The site considered here, on an RNA-guided endonuclease of the InsQ/TnpB family from Actinomycetes, poses a problem of mixed chemistry. Its helices and loops place arginines and lysines beside tryptophans, a tyrosine and small nonpolar residues, so a binder must cover hydrophobic surface while accommodating charge. All structures and effects on binding below are computed estimates, untested by experiment.

The target sequence is: MVQTTAAAEAGQARYTYRLRVSSTARTALAAEWGRCRWVWNECVAKSRAVHLRNKATGEKATCGPAQLDRMLTEARARTPWLREGSSVVQQQTIRDFGCSRAKAHKDIEARLPMTRRAGMPTYKKMREALATLNYTRRGFRLKDGRLHLAGGIVVTVVWSRELPAEPSSVRVYQDSLGHWYASFVVPVQVQRLPETGRVLGVDWGVRETATTTSDAHDLP

The starting design, a 68-residue minibinder, is: MIDERVEELLQLSFGPRFPEPSLAEAEVRAEALRAFLDDLPGEYEIEIEPSDDPDFPYAVVARRRRAR

Predicted starting complex, target first:
């Protein structure tokens, strides 16, 4: 046996840590969330407008990822406020919108009961939506125990444990109590699972784990 | 401070008007602006006005309310 162990099919795990956020960083995070909220709401508005026009005219215009990416490029070209923020996190906002819309469509196509369907994306209001910023690999770096985000935002991570590998992405978000967290996605090995007769357990895919021992909630 | 910068960018980038090709699309834009500006209650009024551009006969207008 070559001993590759299908480890090439390694899963992902999510590790969540409390952040210490200075007043300067808090202001910058709030500003970037405002930019991402604008981008999200533009995705909603464009998607609805295309749908309405198609229904009224019989046209078959699309509002897919390419059209939304072009919208962002054009909006940033004419709007200095958007350009002051990171294209990485703003582009990811479009991807998150696309996933949300695709999930809603998939549930409709599966004819799930209304109570079990994901809803179509709706506008995010400042007073209702909690801040969430998703950074891909290009948008962040860990250095000396601190998290450096695109746009020069630096926050301190409360490490309850070391990450087992280099993270591929991070979600920076605020809870309803105003606390900030970083949730890192990390590749993991799954070779231990075959011992139980289960080849690919829950360690495949991303685990959402504010409750694991790796989160900041268990710190003294 | 964010409010002032958003107001400035709206005026510099789009002006106070968003041209739309139909009333239904104008209503979508107005709703989006109201949702985005929800942390500025009473500072902006969002209206839909007729326009004389035949391709965009409606305009969504964000006006700063007067203090009085």

Each step applies several mutations to the incumbent, the best binder so far. Mutated residues always belong to the binder.

## Step 1

The short version for R5->K, F14->W, E25->D and A35->V: likely much worse binding. In the incumbent, R5 and E25 form salt bridges with target E84 and R53, F14 touches target R78, and A35 lies against target Y123 and K125. Branched valine may crowd that spot, but the variant has no reliable pose to confirm this. The starting design stays.

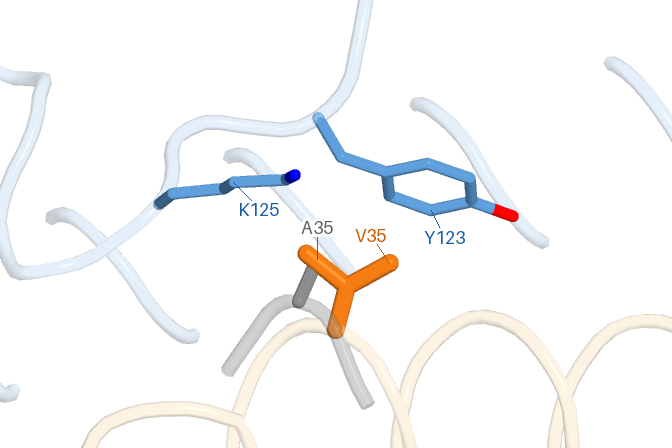
A35->V beside target Y123 and K125, with the old side chain gray, the new one orange and target residues blue. In every panel, a dashed line is a polar contact in that particular model; the text counts only contacts that most of the models share.

## Step 2

Under E25->D, D38->K and D39->K, the interface is predicted to become far weaker. D38 normally hydrogen-bonds to the backbone of target M126 and R127, and D39 rests on M126. Lysines facing this basic loop are plausibly repelled. No dependable pose emerges, and the variant is dropped.

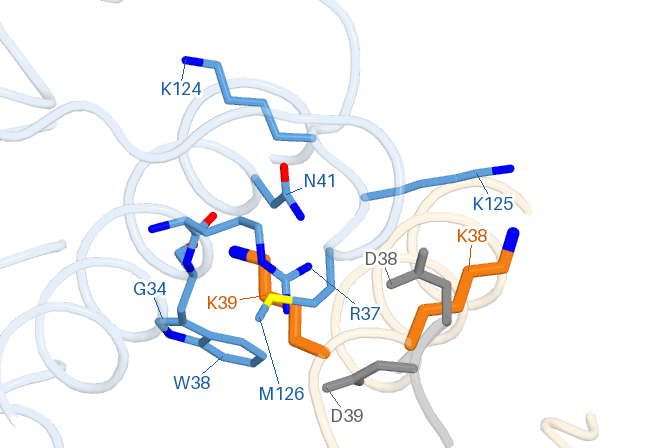
D38->K and D39->K overlaid on the incumbent's pose, near target K124, K125 and M126.

## Step 3

In the R29->Q, F36->Q, D38->S variant, predicted recognition is much poorer than in the incumbent, which remains. The mutations remove the charge that pairs with target E42, the ring covering target R37 and W38, and an acid at the basic loop. Any of these losses could explain the uncertain placement.

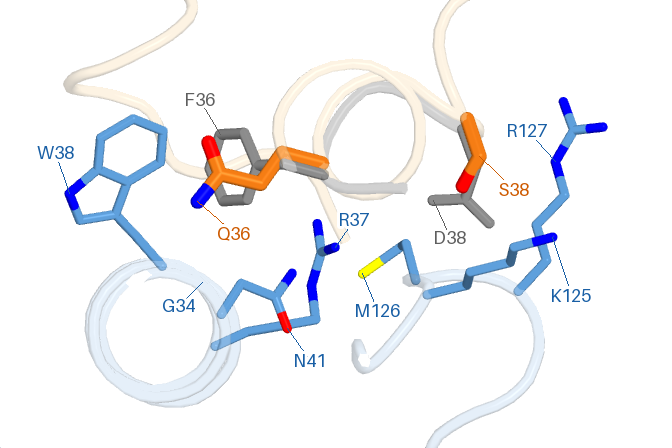
F36->Q and D38->S overlaid on the incumbent's pose, near target R37, W38 and M126.

## Step 4

Once I2->V, L9->V, A24->V and E25->D are in place, the binder is expected to bind far more loosely, and none is kept. I2 and A24 only graze the target, whereas L9 reaches target T79 and W81, and E25 target R53. Shortening those two may break their contacts, though the new geometry is unresolved.

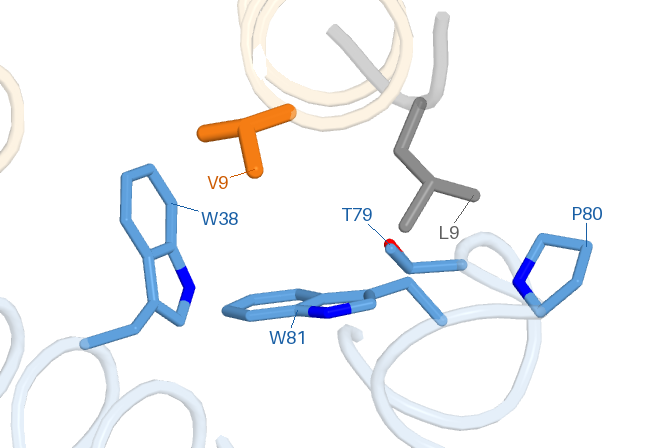
L9->V overlaid on the incumbent's pose, near target T79, P80 and W81.

## Step 5

The short version for I2->S, F36->Y, D38->N and P41->D: probably much worse binding, so the incumbent stands. I2 and P41 contribute little contact. Tyrosine brings a hydroxyl to the packing against target R37 and W38, and asparagine neutralizes the acid beside target K125. Either may be costly, and no convincing complex forms.

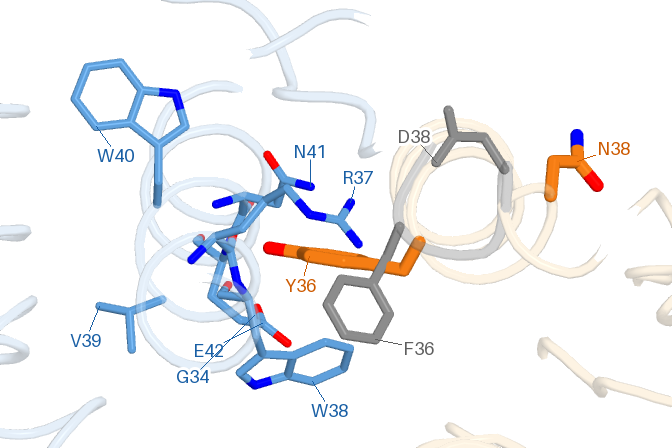
F36->Y and D38->N overlaid on the incumbent's pose, near target R37, W38 and N41.

## Step 6

Under E31->M, F36->Y and D38->N, the modelled interface becomes far weaker, with no settled pose, and the variant is discarded. Methionine might preserve E31's contact with target Y123, but not its salt bridge to target R48. The recurrence of the other two mutations casts suspicion on that pair without separating them.

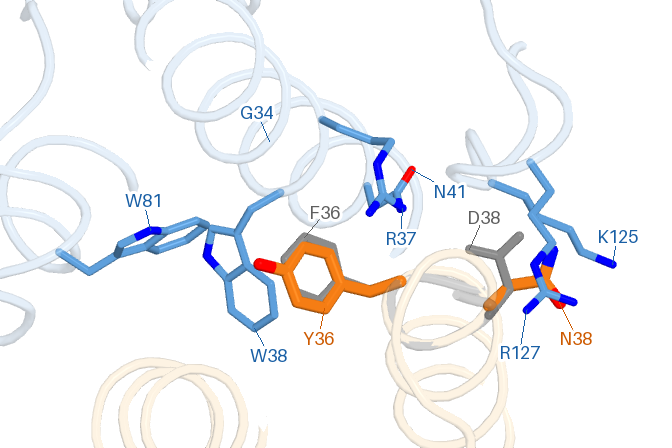
F36->Y and D38->N overlaid on the incumbent's pose, near target W38, K125 and R127.

## Step 7

In the E25->Q, L33->I, A35->I, F36->G variant, computed recognition falls far below the incumbent's, and the set is rejected. L33 and F36 cover target W38, while the backbone at A35 and F36 hydrogen-bonds to target R37. Glycine removes the ring and may loosen this helix end, and glutamine forfeits the ion pair with target R53. The resulting placement is undetermined.

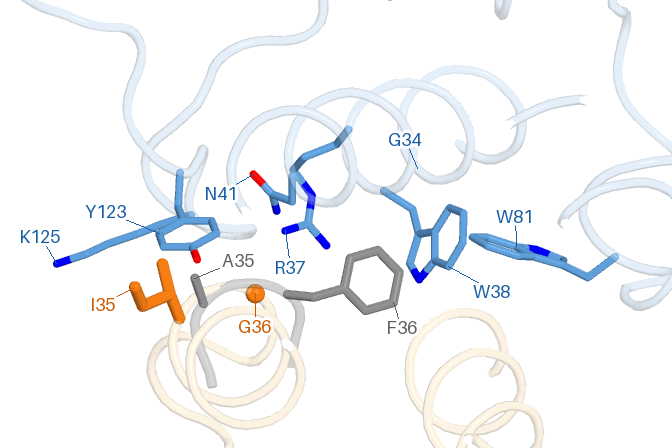
A35->I and F36->G among target R37, W38, Y123 and K125.

## Step 8

With E31->R, F36->H and D38->E installed, the binder is predicted to hold the target far more loosely. Arginine puts a positive charge where E31 pairs with target R48, histidine offers target W38 a more polar ring, and glutamate may overshoot D38's backbone partners. No trustworthy pose distinguishes these explanations, and the incumbent is retained.

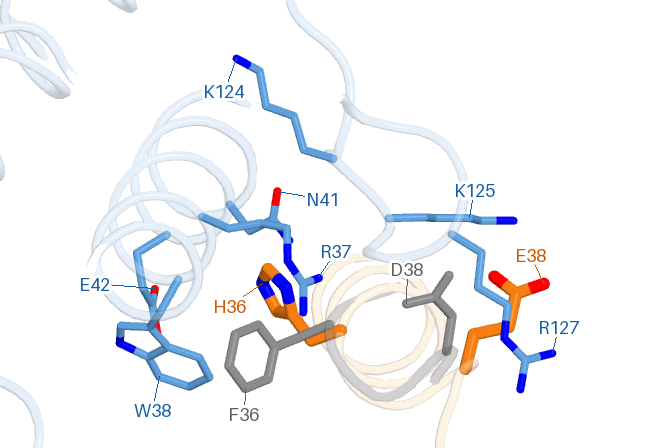
F36->H and D38->E overlaid on the incumbent's pose, near target R37, W38 and R127.

## Step 9

The short version for E25->D, V28->E and E31->L: likely far worse binding. V28 sits against target A45 and R48, where a carboxylate may be hard to bury, and leucine cannot inherit E31's salt bridge. The variant finds no clear position and is set aside.

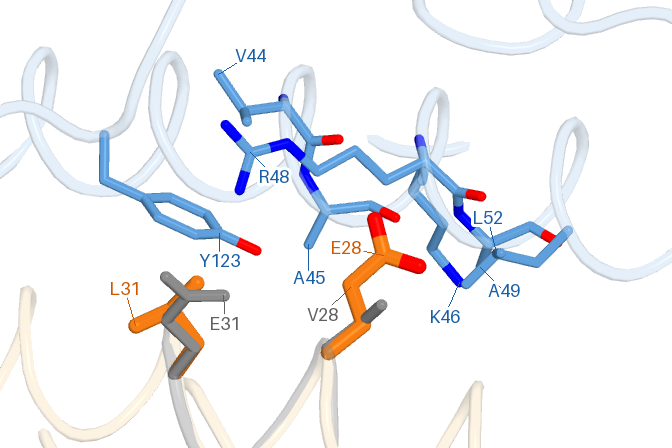
V28->E and E31->L overlaid on the incumbent's pose, near target A45, R48 and Y123.

## Step 10

Under R5->Q, L9->P, A24->S and D39->E, the interface is expected to weaken greatly, so nothing carries forward. Glutamine gives up the salt bridge to target E84. Proline, lacking a backbone NH, may disrupt the first helix where L9 meets target T79 and W81, although the pose is too uncertain to show it.

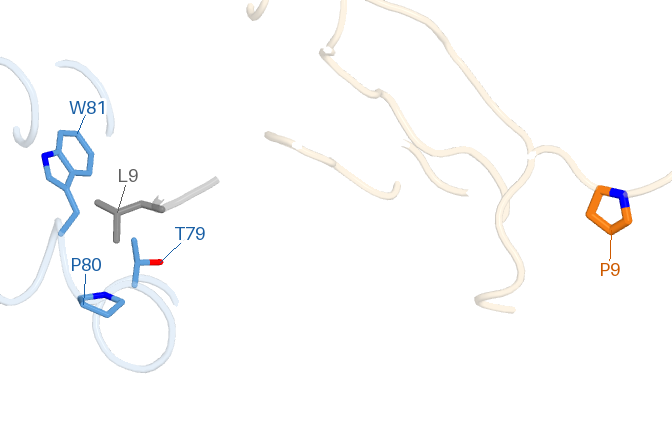
L9->P overlaid on the incumbent's pose, near target T79, P80 and W81.

## Step 11

In the L10->R, E25->Q, A32->L variant, predicted recognition is far poorer than in the incumbent, which persists. A32 fits against target Y123, perhaps too closely for leucine. The variant, which cannot be placed reliably, also loses the charge facing target R53 and adds one where L10 brushes target W38.

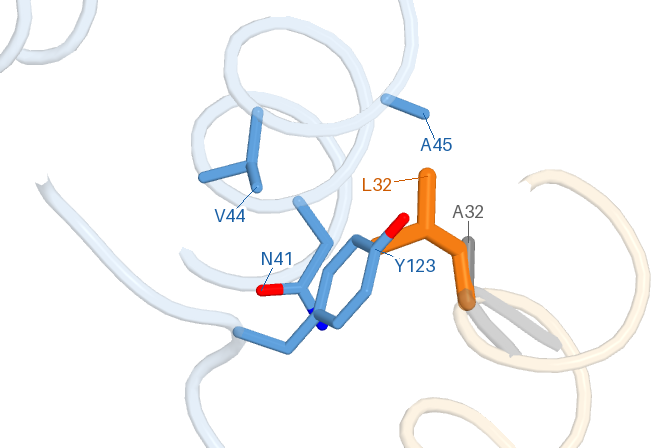
A32->L overlaid on the incumbent's pose, near target N41, A45 and Y123.

## Step 12

Once A24->V, V28->T and L33->V are introduced, modelled binding is much looser, and all are abandoned. Threonine brings a hydroxyl to V28's contact with target A45, and valine shortens L33's reach toward target W38. These β-branched residues may also destabilize the second helix, but no credible pose is available to check.

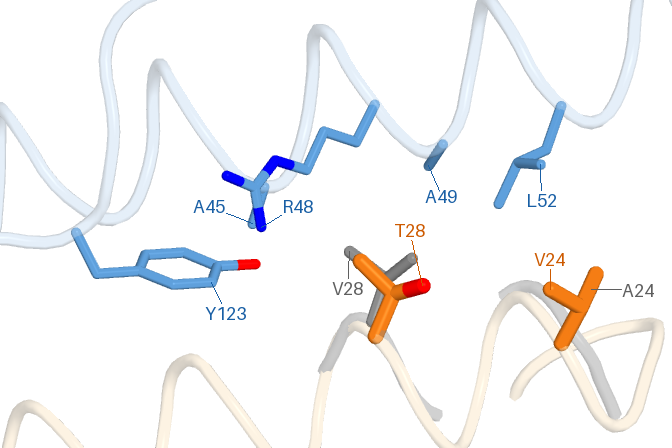
V28->T and A24->V overlaid on the incumbent's pose, near target A45, R48 and L52.

## Step 13

The short version for E25->K, F36->L and D39->E: likely much worse binding, leaving the incumbent unchanged. Lysine may turn the attraction to target R53 into repulsion, and leucine offers no flat face to target R37 and W38. The variant's own contacts remain undefined.

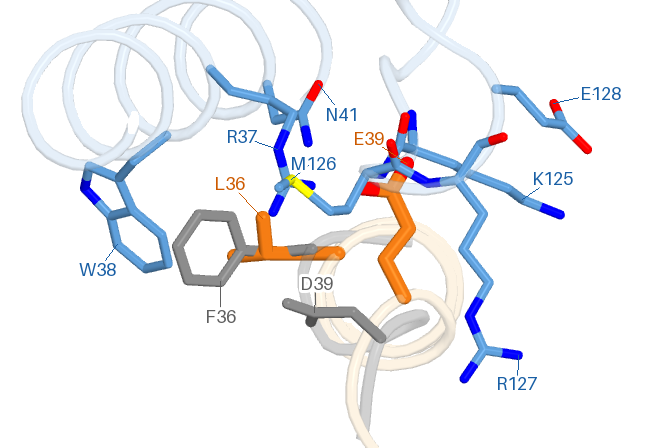
F36->L and D39->E overlaid on the incumbent's pose, near target R37, W38 and M126.

## Step 14

Under I2->V, A24->V, A32->Q and F36->W, the predicted interface becomes far weaker, and the variant is not kept. The side chains against target Y123 (position 32) and target R37 and W38 (position 36) both grow. Crowding is a reasonable inference, though the complex is too ill-defined to demonstrate it.

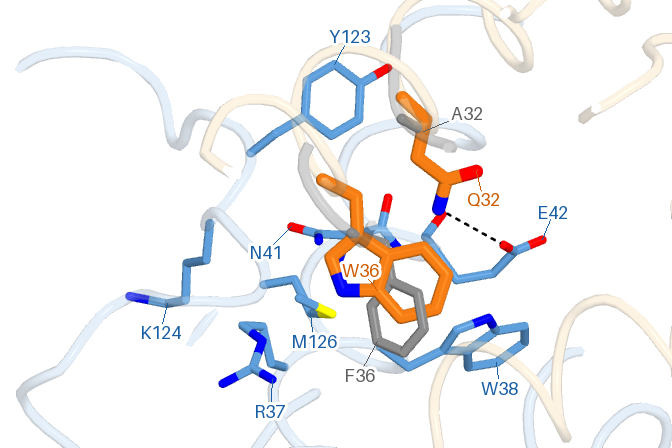
F36->W and A32->Q among target R37, W38 and Y123.

## Step 15

In the V6->A, E25->D, E31->L, R66->E variant, computed recognition is much poorer than in the incumbent, which stays. R66 has no lasting target contact, but the other mutations trim the cover over target W81, shorten the acid facing target R53 and remove the one facing target R48. These losses may together explain the lack of a firm pose.

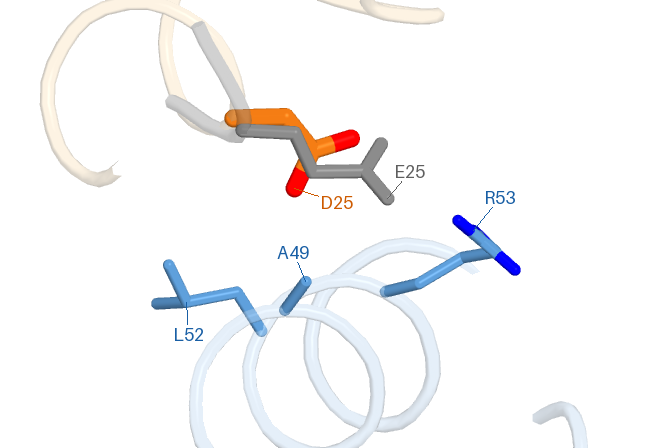
E25->D overlaid on the incumbent's pose, near target A49, L52 and R53.

## Step 16

Once I2->A, E4->P, E7->A and E8->L are made, the binder is predicted to bind more tightly. None of the three glutamates has a steady target contact, whereas their replacements all touch target W81. P4 also meets target A31 and G34, and L8 target W38, while A2 only grazes target A31. Nonpolar side chains plausibly suit this patch better than acids, and proline is generally tolerated at the start of a helix.

The pose shifts as well. Binder Q11 gains a hydrogen bond to target W81 and binder D38 packs against target R127, although binder L9 leaves W81 and binder R5 nears the like-charged target R37. No mutation can be credited alone, and all four enter the new incumbent.

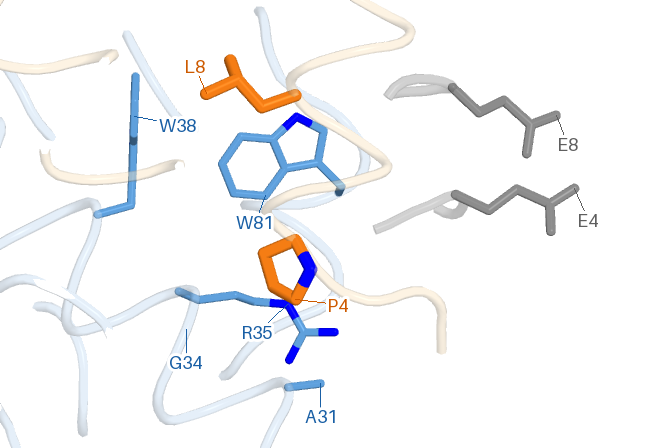
E4->P and E8->L near target A31, G34, W38 and W81, with the old binder overlaid on the new pose.

## Step 17

The short version for P4->Q, P21->D and L33->W: likely far worse binding. Glutamine replaces the compact ring lodged against target A31, G34 and W81, and tryptophan may be too bulky where L33 meets target W38. P21 only skims target R53. Without a reliable pose the cause stays open, and the step 16 design remains.

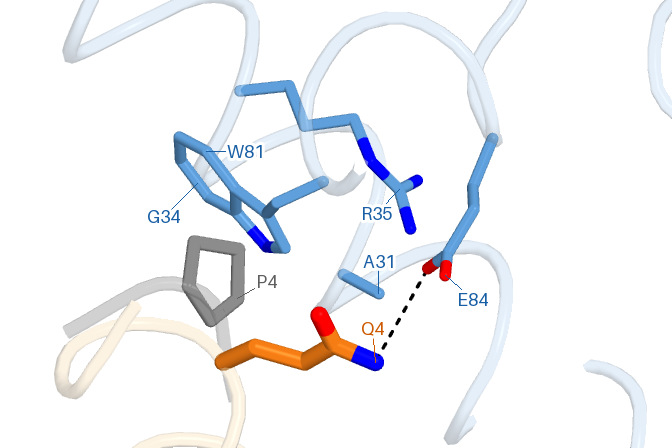
P4->Q beside target A31, G34 and W81.

## Step 18

Under P16->Q, F18->Y and V28->I, the interface is predicted to become stronger. I28 keeps valine's contacts with target A45 and R48 and its backbone hydrogen bond to target Y123, and extends to target A49 and L52. Binder A24 now rests on L52 too. Position 16 stays off the interface, and Y18 loses F18's contact with target W38. Fuller nonpolar packing by isoleucine is the likeliest explanation, though it is not tested alone. All three mutations are kept.

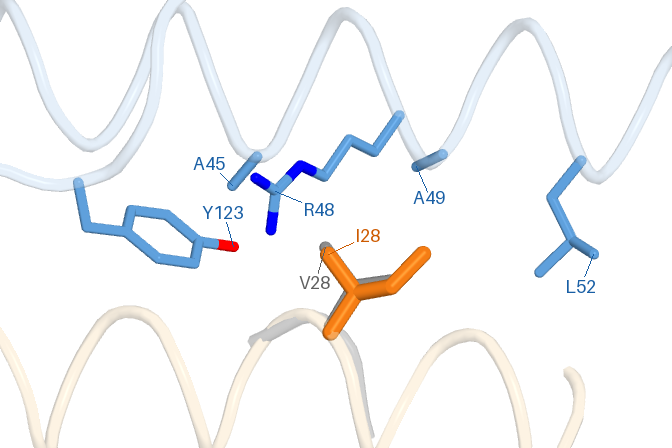
V28->I among target A45, R48, A49, L52 and Y123.

## What the target asks of a binder

The best design combines the mutations of steps 16 and 18. Its modelled interface is well defined, and its predicted binding is far better than that of the starting design.

Its sequence is: MADPRVALLLQLSFGQRYPEPSLAEAEIRAEALRAFLDDLPGEYEIEIEPSDDPDFPYAVVARRRRAR

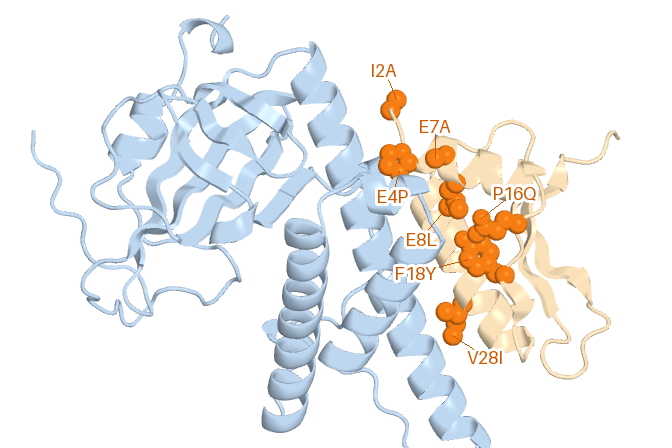
The final complex, with the target pale blue, the binder pale orange and side chains that differ from the start as orange spheres.

The predictions favor nonpolar cover at two patches. Binder P4, A7 and L8 surround target W81, with Q11 supplying a hydrogen bond, while binder A24 and I28 occupy the surface from target A45 to L52. Further along the second helix, they favor keeping small alanines at 32 and 35 against target Y123, and phenylalanine at 36 against target R37 and W38.

Complementary charges complete the modelled interface. Binder E25, E31 and D39 pair with target R53, R48 and R127, binder R29 pairs with target E42, and binder D38 hydrogen-bonds to the backbone of the basic loop.

The predictions disfavor variants that shorten, neutralize or reverse the acids at 25, 31 and 38, make position 28 polar, enlarge 32 or 35, or replace L33 or F36. Because every mutation is tested alongside others, these preferences are inferences from combinations.